The target is Prophage Lp2 protein 33.

Target sequence: MKYRKKPVVVEAVQFVDTEESILKLSELGLDPVKIDYDVPDSPILKIETLEGLMIATEGDYIIKGVQGEFYPCKPDIFAETYEETEE

Starting minibinder: NNLSEKEVIEKVKNEIRELSKKYAKIILEKIKKHPSEMKKIIKKELILAWLRSRKIIVKYAKKYGLSRKVIRKLSNFVGIVGAALLAYILASQ

Predicted structure:
Amino acid sequence: MKYRKKPVVVEAVQFVDTEESILKLSELGLDPVKIDYDVPDSPILKIETLEGLMIATEGDYIIKGVQGEFYPCKPDIFAETYEETEE
Amino acid sequence: NNLSEKEVIEKVKNEIRELSKKYAKIILEKIKKHPSEMKKIIKKELILAWLRSRKIIVKYAKKYGLSRKVIRKLSNFVGIVGAALLAYILASQ
Repeated sequence: MKYRKKPVVVEAVQFVDTEESILKLSELGLDPVKIDYDVPDSPILKIETLEGLMIATEGDYIIKGVQGEFYPCKPDIFAETYEETEE
Repeated sequence: NNLSEKEVIEKVKNEIRELSKKYAKIILEKIKKHPSEMKKIIKKELILAWLRSRKIIVKYAKKYGLSRKVIRKLSNFVGIVGAALLAYILASQ
């Protein structure tokens, strides 16, 4: 059986190691302490999901799903699958 | 500077403590001016203090080639200082 996913509008913030981006991530509801700087030039954002730990790197979009869950999306995939909306 | 690892760690910790003292003043002053916005002020300024404390660690880690173990130790210290800062602000209200 094939299914078509229902369309939804979600909020997303691009993860960049800047105060502006990280404050926007906080406003989205993501705890900034999840950012790991153990490798100084390569910060990562650790996202705990029901499916396990997911890792976002700079440039990835952090999407807040309709249930409030967070998940990362690579920028090229995000560009292919999402478009900006005013709704 | 040819500081030992122990001296670098203490220097970083001291800079983080001084930054925390600076943010305590900023937060209390902003709360006094806009008391209805207290929760927003605390959240935003604590995030900024945390980020800038992390940047201090990154700066010294790159300059002195600090190991991941040392970086993690300093990161834990930032967390401790941040919790103390929050507790101090709340007790002042």

Every structure and every change in binding here is a computational prediction, and none has been checked by measurement.

## Mutant 1: position 54

We begin by changing the binder's arginine 54 to aspartate, on helix 2, where the arginine rests against the target's Tyr37. Predicted affinity rises sharply, and this becomes the current lead. The aspartate still touches Tyr37, and binder Lys55 now joins it. Perhaps a long, positive side chain suits this spot poorly, though the contacts alone don't explain so large a gain.

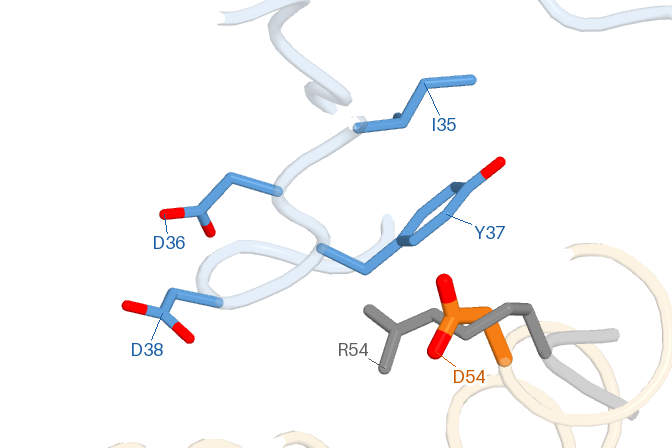
Arginine 54 to aspartate near target Ile35, Asp36, Tyr37 and Asp38, with the old side chain gray, the new one orange and the target's residues blue. In every panel, a dashed line is a polar contact in that particular model; only those that persist from model to model count as bonds in the text.

## Mutant 2: positions 44 and 55

Next come lysine 44 to phenylalanine and lysine 55 to valine. Lys44 lies against target Leu23, while Lys55 forms a salt bridge with target Asp17 and touches Tyr37. The pair is computed to be highly unfavorable. No reliable bound arrangement emerges; losing the salt bridge may contribute, but we cannot separate the mutations.

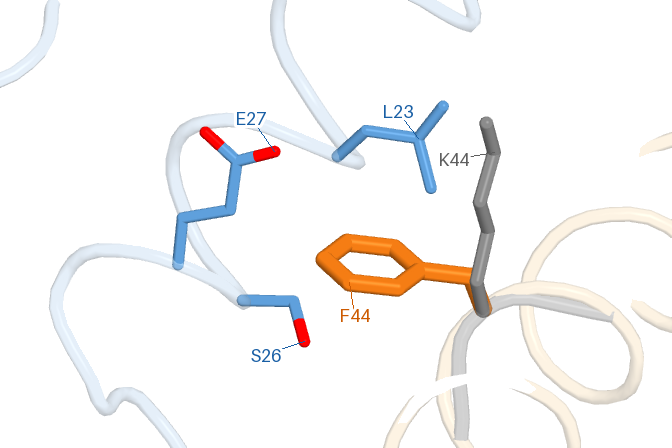
Lysine 44 to phenylalanine, overlaid on the earlier pose, with target Leu23, Ser26 and Glu27.

## Mutant 3: position 48

Now take leucine 48 to histidine. The leucine sits against the target's Glu19 and Leu23. Predicted affinity falls steeply, and the binder can no longer be placed with confidence. A polar ring is probably a poor substitute for a greasy side chain beside Leu23.

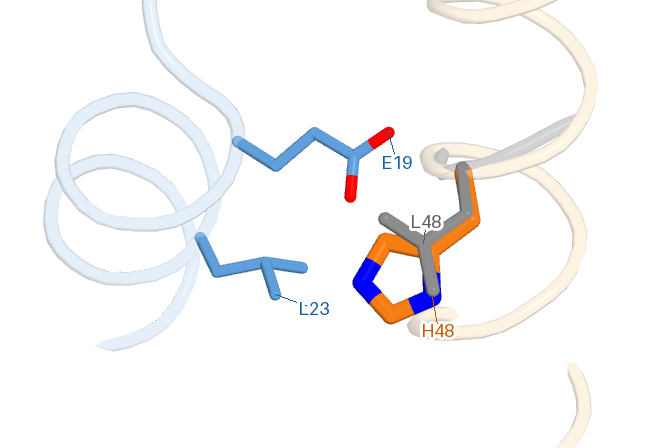
Leucine 48 to histidine, overlaid on the earlier pose, with target Glu19 and Leu23.

## Mutant 4: position 79

On helix 3, we try glycine 79 to glutamate, at a site with no lasting target contact. The modelled interaction is essentially unchanged, so the lead stays. The glutamate finds no steady partner either, which probably explains the indifference.

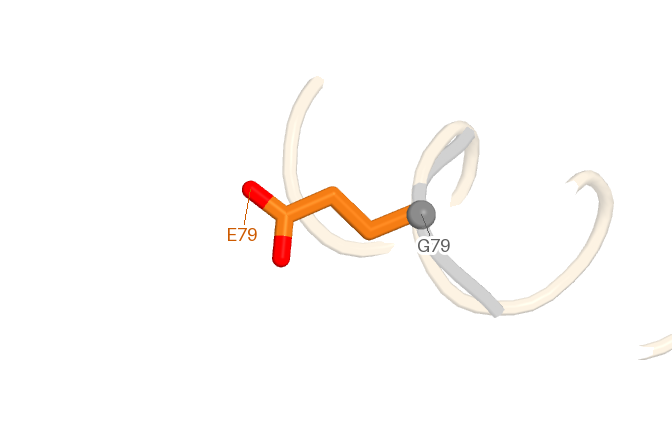
Glycine 79 to glutamate, with no target residue near enough to draw.

## Mutant 5: positions 48, 54 and 58

This mutant combines leucine 48 to alanine, aspartate 54 to glutamate and valine 58 to leucine. Leu48 touches target Glu19 and Leu23; the other two touch target Tyr37. It is far inferior by the score, with no dependable pose. Trimming Leu48 may remove useful hydrophobic surface, but the larger side chains beside Tyr37 could also be responsible.

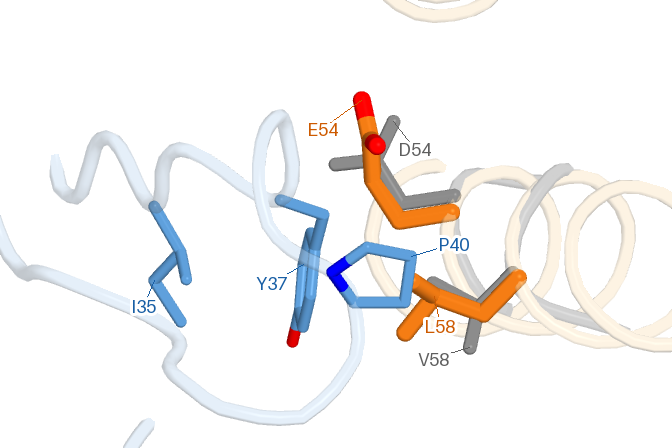
Aspartate 54 to glutamate and valine 58 to leucine, overlaid on the earlier pose, with target Ile35, Tyr37 and Pro40.

## Mutant 6: positions 44 and 49

Consider lysine 44 to glutamate with alanine 49 to phenylalanine. The lysine contacts target Leu23, and the alanine has no steady partner. The modelled interaction gets much weaker. Glu44 still reaches Leu23 but puts a negative charge near target Glu27, while Phe49 makes no lasting contact. Repulsion is a plausible cause, although it isn't tested alone.

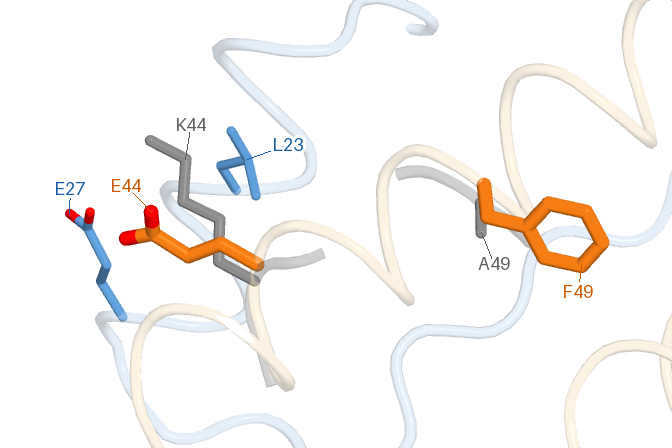
Lysine 44 to glutamate and alanine 49 to phenylalanine, with target Leu23 and Glu27.

## Mutant 7: position 55

What about lysine 55 to histidine? The lysine pairs with target Asp17 and leans on Tyr37. Predicted affinity falls. Histidine touches and hydrogen-bonds to both residues, but here those bonds apparently don't repay the lost salt bridge.

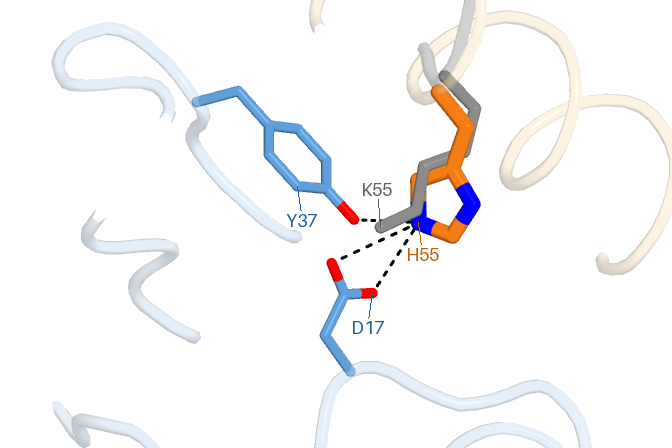
Lysine 55 to histidine, with target Asp17 and Tyr37.

## Mutant 8: positions 44 and 71

We now change lysine 44 to alanine and isoleucine 71 to histidine. The old residues touch target Leu23 and Pro40, respectively. The result is computed to be strongly unfavorable, and the binder's placement becomes uncertain. Disturbing nonpolar contacts at two separate sites may be too much.

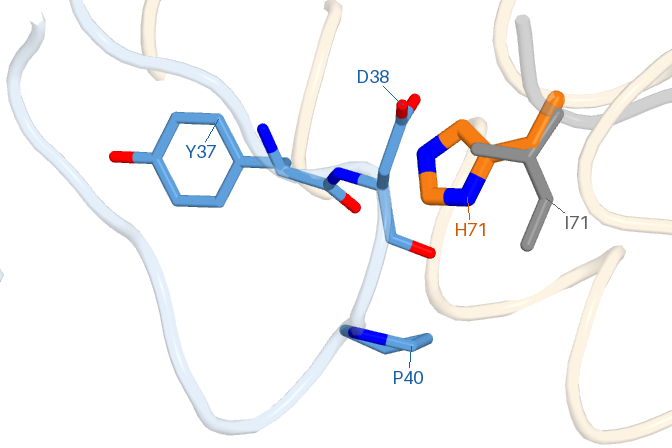
Isoleucine 71 to histidine, with target Tyr37, Asp38 and Pro40.

## Mutant 9: position 71

Here the only mutation is isoleucine 71 to tyrosine, again at the contact with target Pro40. Predicted affinity falls a long way. The tyrosine lies against target Tyr37 and Asp38 instead, hydrogen-bonding to the Tyr37 backbone. Its bulk may fit this particular lead poorly, but the contacts give no clear explanation.

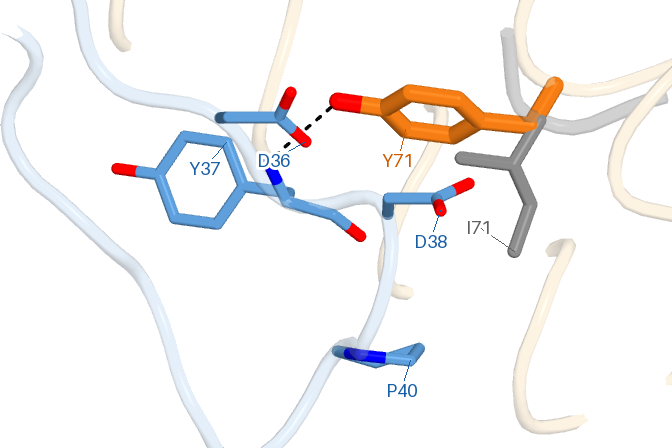
Isoleucine 71 to tyrosine, with target Asp36, Tyr37, Asp38 and Pro40.

## Mutant 10: positions 51 and 55

Let's pair leucine 51 to tyrosine with lysine 55 to histidine. Leu51 touches target Glu19 and Ile22, and Lys55 engages target Asp17 and Tyr37. The modelled interaction gets stronger, and both mutations enter the current lead.

Tyr51 keeps the leucine's partners and adds target Asp17, Thr18 and Ile35. It hydrogen-bonds to the Asp17 side chain and the backbones of Asp17 and Thr18. His55 bonds to Asp17 and Tyr37, and binder Asp54 gains a salt bridge with target Lys34. Because His55 alone was a setback, the gain points to the tyrosine, probably through its broader reach across this patch.

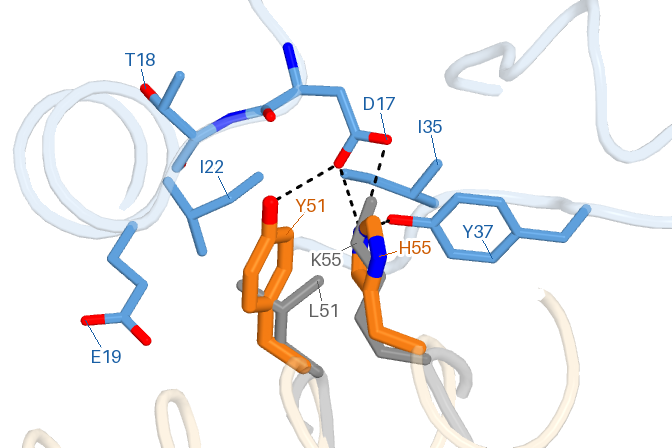
Leucine 51 to tyrosine and lysine 55 to histidine, with target Asp17, Thr18, Glu19, Ile22, Ile35 and Tyr37.

## Mutant 11: positions 51 and 75

Next are tyrosine 51 to isoleucine and serine 75 to glutamine. The tyrosine holds the network we just saw, while the serine only grazes target Lys34. By the score, this mutant is greatly inferior. Ile51 retains just target Glu19 and Ile22, and the salt bridge to Lys34 disappears, although Gln75 bonds to the backbone of target Ile35. Losing the ring is the likelier cause, but it isn't isolated.

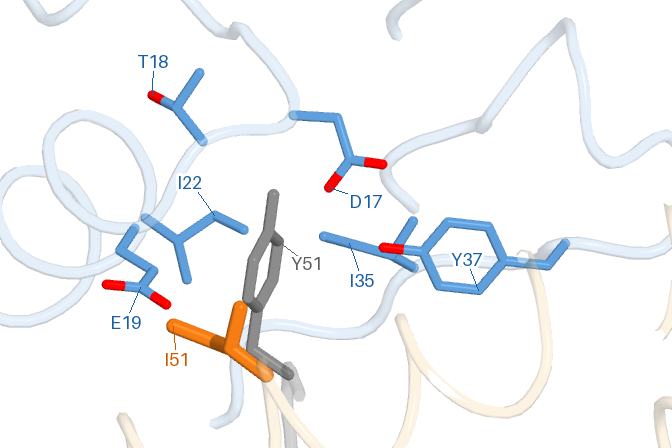
Tyrosine 51 to isoleucine, with target residues including Asp17, Thr18, Glu19 and Ile22.

## Mutant 12: positions 46, 54 and 68

Now we make leucine 46 to methionine, aspartate 54 to methionine and arginine 68 to lysine. Leu46 has no steady target contact, Asp54 pairs with target Lys34 and touches Tyr37, and Arg68 forms a salt bridge with target Asp38. The combination is computed to be favorable, and all three join the current lead.

Both salt bridges go, yet Met54 stays against Tyr37 and Lys68 against Asp38; Met46 remains without a partner. Methionine's flexible, nonpolar chain may suit the aromatic ring, though no single mutation can take the credit. Evidently position 54 needn't be negative.

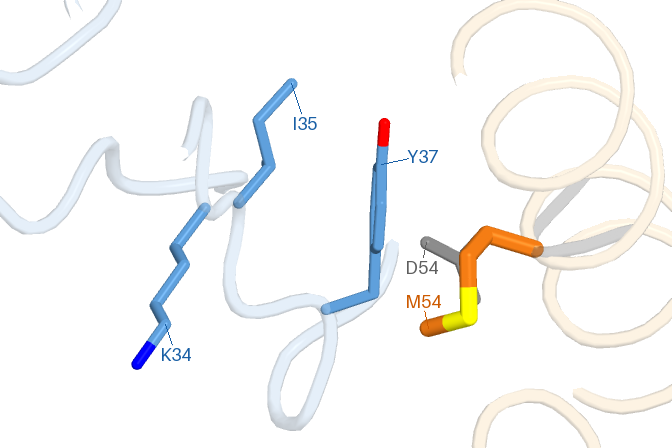
Aspartate 54 to methionine, with target Lys34, Ile35 and Tyr37.

## Mutant 13: positions 11, 50 and 51

This one carries lysine 11 to isoleucine, tryptophan 50 to threonine and tyrosine 51 to histidine. Lys11 has no regular target partner, Trp50 touches target Ile35, and Tyr51 covers target Asp17 through Glu19 and Ile22. Predicted affinity holds about level, and we keep the lead. Neither Ile11 nor Thr50 steadily engages the target, while His51 bonds to Asp17 and touches Thr18 and Ile22. Another ring seems able to serve at 51.

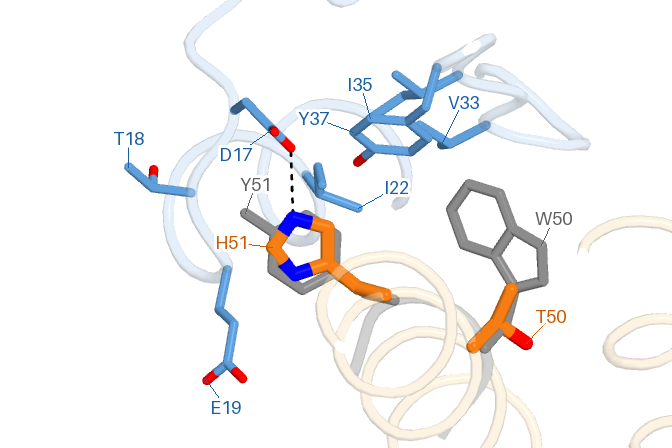
Tyrosine 51 to histidine and tryptophan 50 to threonine, with target residues including Asp17, Thr18, Ile22 and Ile35.

## Mutant 14: positions 43, 52 and 55

Take lysine 43 to methionine, arginine 52 to alanine and histidine 55 to methionine. Lys43 brushes target Ser26, Arg52 forms a salt bridge with target Glu19, and His55 bonds to target Asp17 and Tyr37. The modelled interaction gets weaker. Of the new residues, only Met55 keeps a contact, with Tyr37. Losing polar links to two acidic residues probably outweighs the nonpolar contacts gained elsewhere.

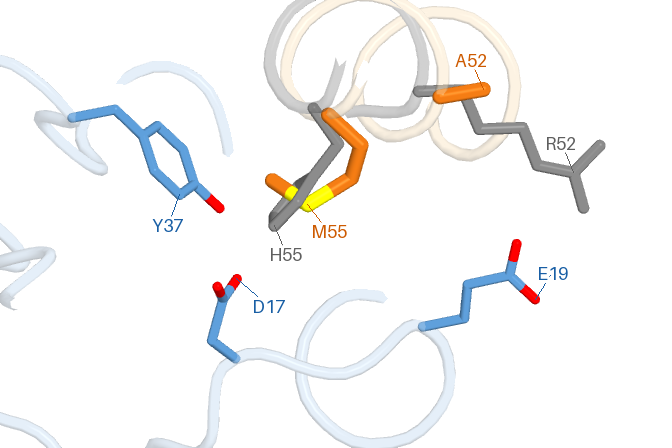
Histidine 55 to methionine and arginine 52 to alanine, with target Asp17, Glu19 and Tyr37.

## Mutant 15: position 50

We turn to tryptophan 50 to tyrosine, where the tryptophan meets target Ile35. The mutation is computed to be roughly neutral and is not kept. Tyr50 rests on target Lys34 and bonds to the Ile35 backbone. Together with the earlier threonine, this suggests a tolerant position.

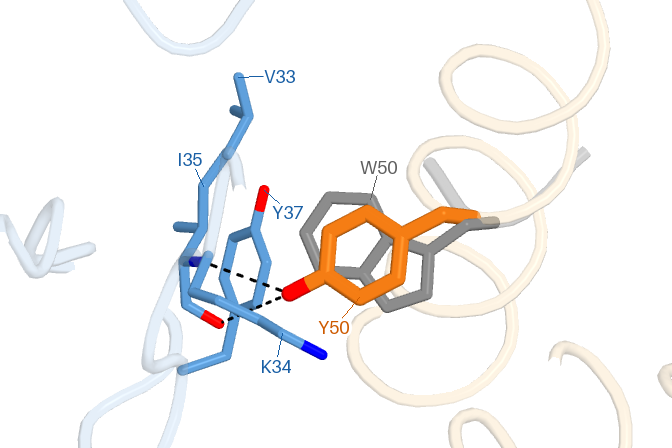
Tryptophan 50 to tyrosine, with target Val33, Lys34, Ile35 and Tyr37.

## Mutant 16: position 71

Here is isoleucine 71 to tyrosine on the current lead, whose isoleucine touches target Asp38 and Pro40. The two designs are comparable by the score, so isoleucine stays. Tyr71 makes the same contacts as in mutant 9, while the salt bridge to Asp38 passes from binder Arg72 to Lys68. The cost of this mutation apparently depends on the surrounding sequence.

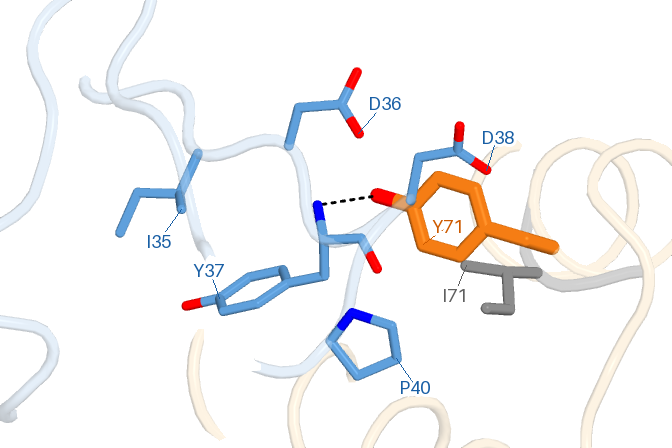
Isoleucine 71 to tyrosine, beside target Asp36, Tyr37, Asp38 and Pro40.

## Mutant 17: positions 51 and 62

Now try tyrosine 51 to phenylalanine with lysine 62 to arginine. Tyr51 hydrogen-bonds to target Asp17 and Thr18; Lys62 touches target Pro40 and pairs with Asp41. Predicted affinity barely moves, and the lead stands. Phe51 covers the same residues without the hydrogen bonds, while Arg62 keeps the salt bridge and bonds to the Pro40 backbone. Unless the arginine is compensating, the ring matters more than its hydroxyl.

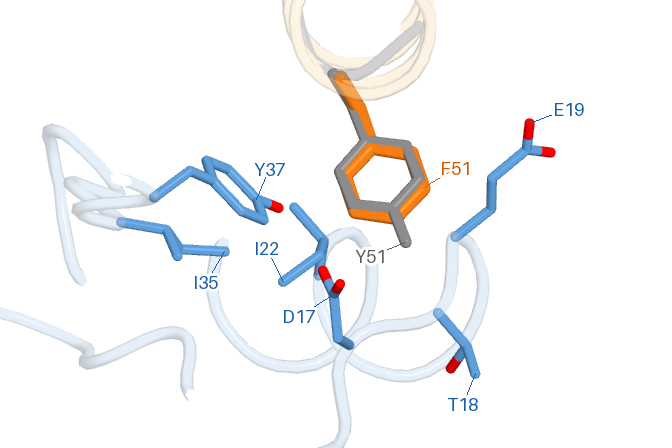
Tyrosine 51 to phenylalanine, with target residues including Asp17, Thr18, Glu19 and Ile22.

## Mutant 18: positions 48 and 71

We change leucine 48 to lysine and isoleucine 71 to alanine. Leu48 meets target Glu19 and Leu23, and Ile71 meets target Asp38 and Pro40. The pair is computed to be unfavorable. Lys48 keeps both partners, but Ala71 loses its own. Reduced hydrophobic contact at either site could account for the drop.

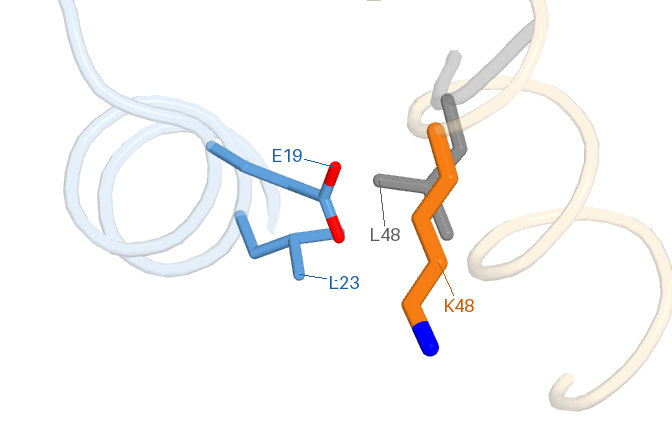
Leucine 48 to lysine, with target Glu19 and Leu23.

## What the predictions favor

The best design is mutant 12, with predicted affinity far above the start and a confidently modelled interface. It differs from the start by Met46, Tyr51, Met54, His55 and Lys68.

Final sequence: NNLSEKEVIEKVKNEIRELSKKYAKIILEKIKKHPSEMKKIIKKEMILAWYRSMHIIVKYAKKYGLSKKVIRKLSNFVGIVGAALLAYILASQ

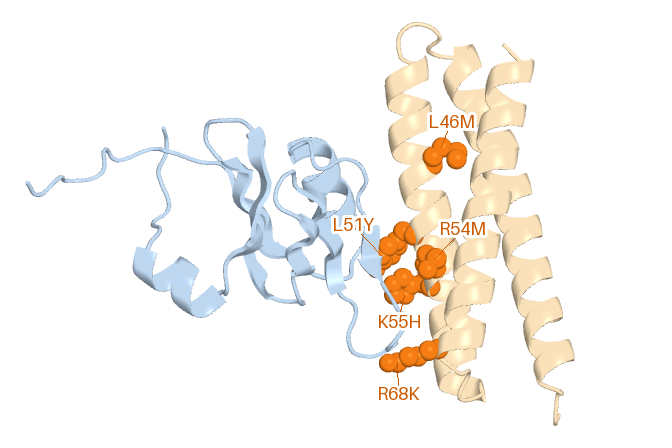
The whole final complex, with the target pale blue, the binder pale orange and the side chains that differ from the start as orange spheres.

So what does this target want? On binder helix 2, the predictions favor leucine at 48 against target Leu23 and an aromatic ring at 51 over target Thr18 and Ile22. At 54, beside target Tyr37, they favor replacing arginine, with methionine in the best design.

They also favor polar partners for the target's acidic residues: binder Arg52 for Glu19, a hydrogen-bond donor at 55 for Asp17, and a positive side chain at 62 for Asp41. On helix 3, isoleucine is the safest choice at 71 against target Pro40, with a basic neighbor paired to target Asp38. Binder positions 50 and 79 appear more forgiving.

The things to avoid, mostly inferred from combined mutations, are a negative charge at 44 near target Glu27, small or polar replacements at 48, loss of the ring at 51, and nonpolar residues at 52 and 55. Every mutant that replaces Lys44 fares much worse, so keeping it is prudent. And an extra hydrogen bond, by itself, is no promise of stronger predicted binding.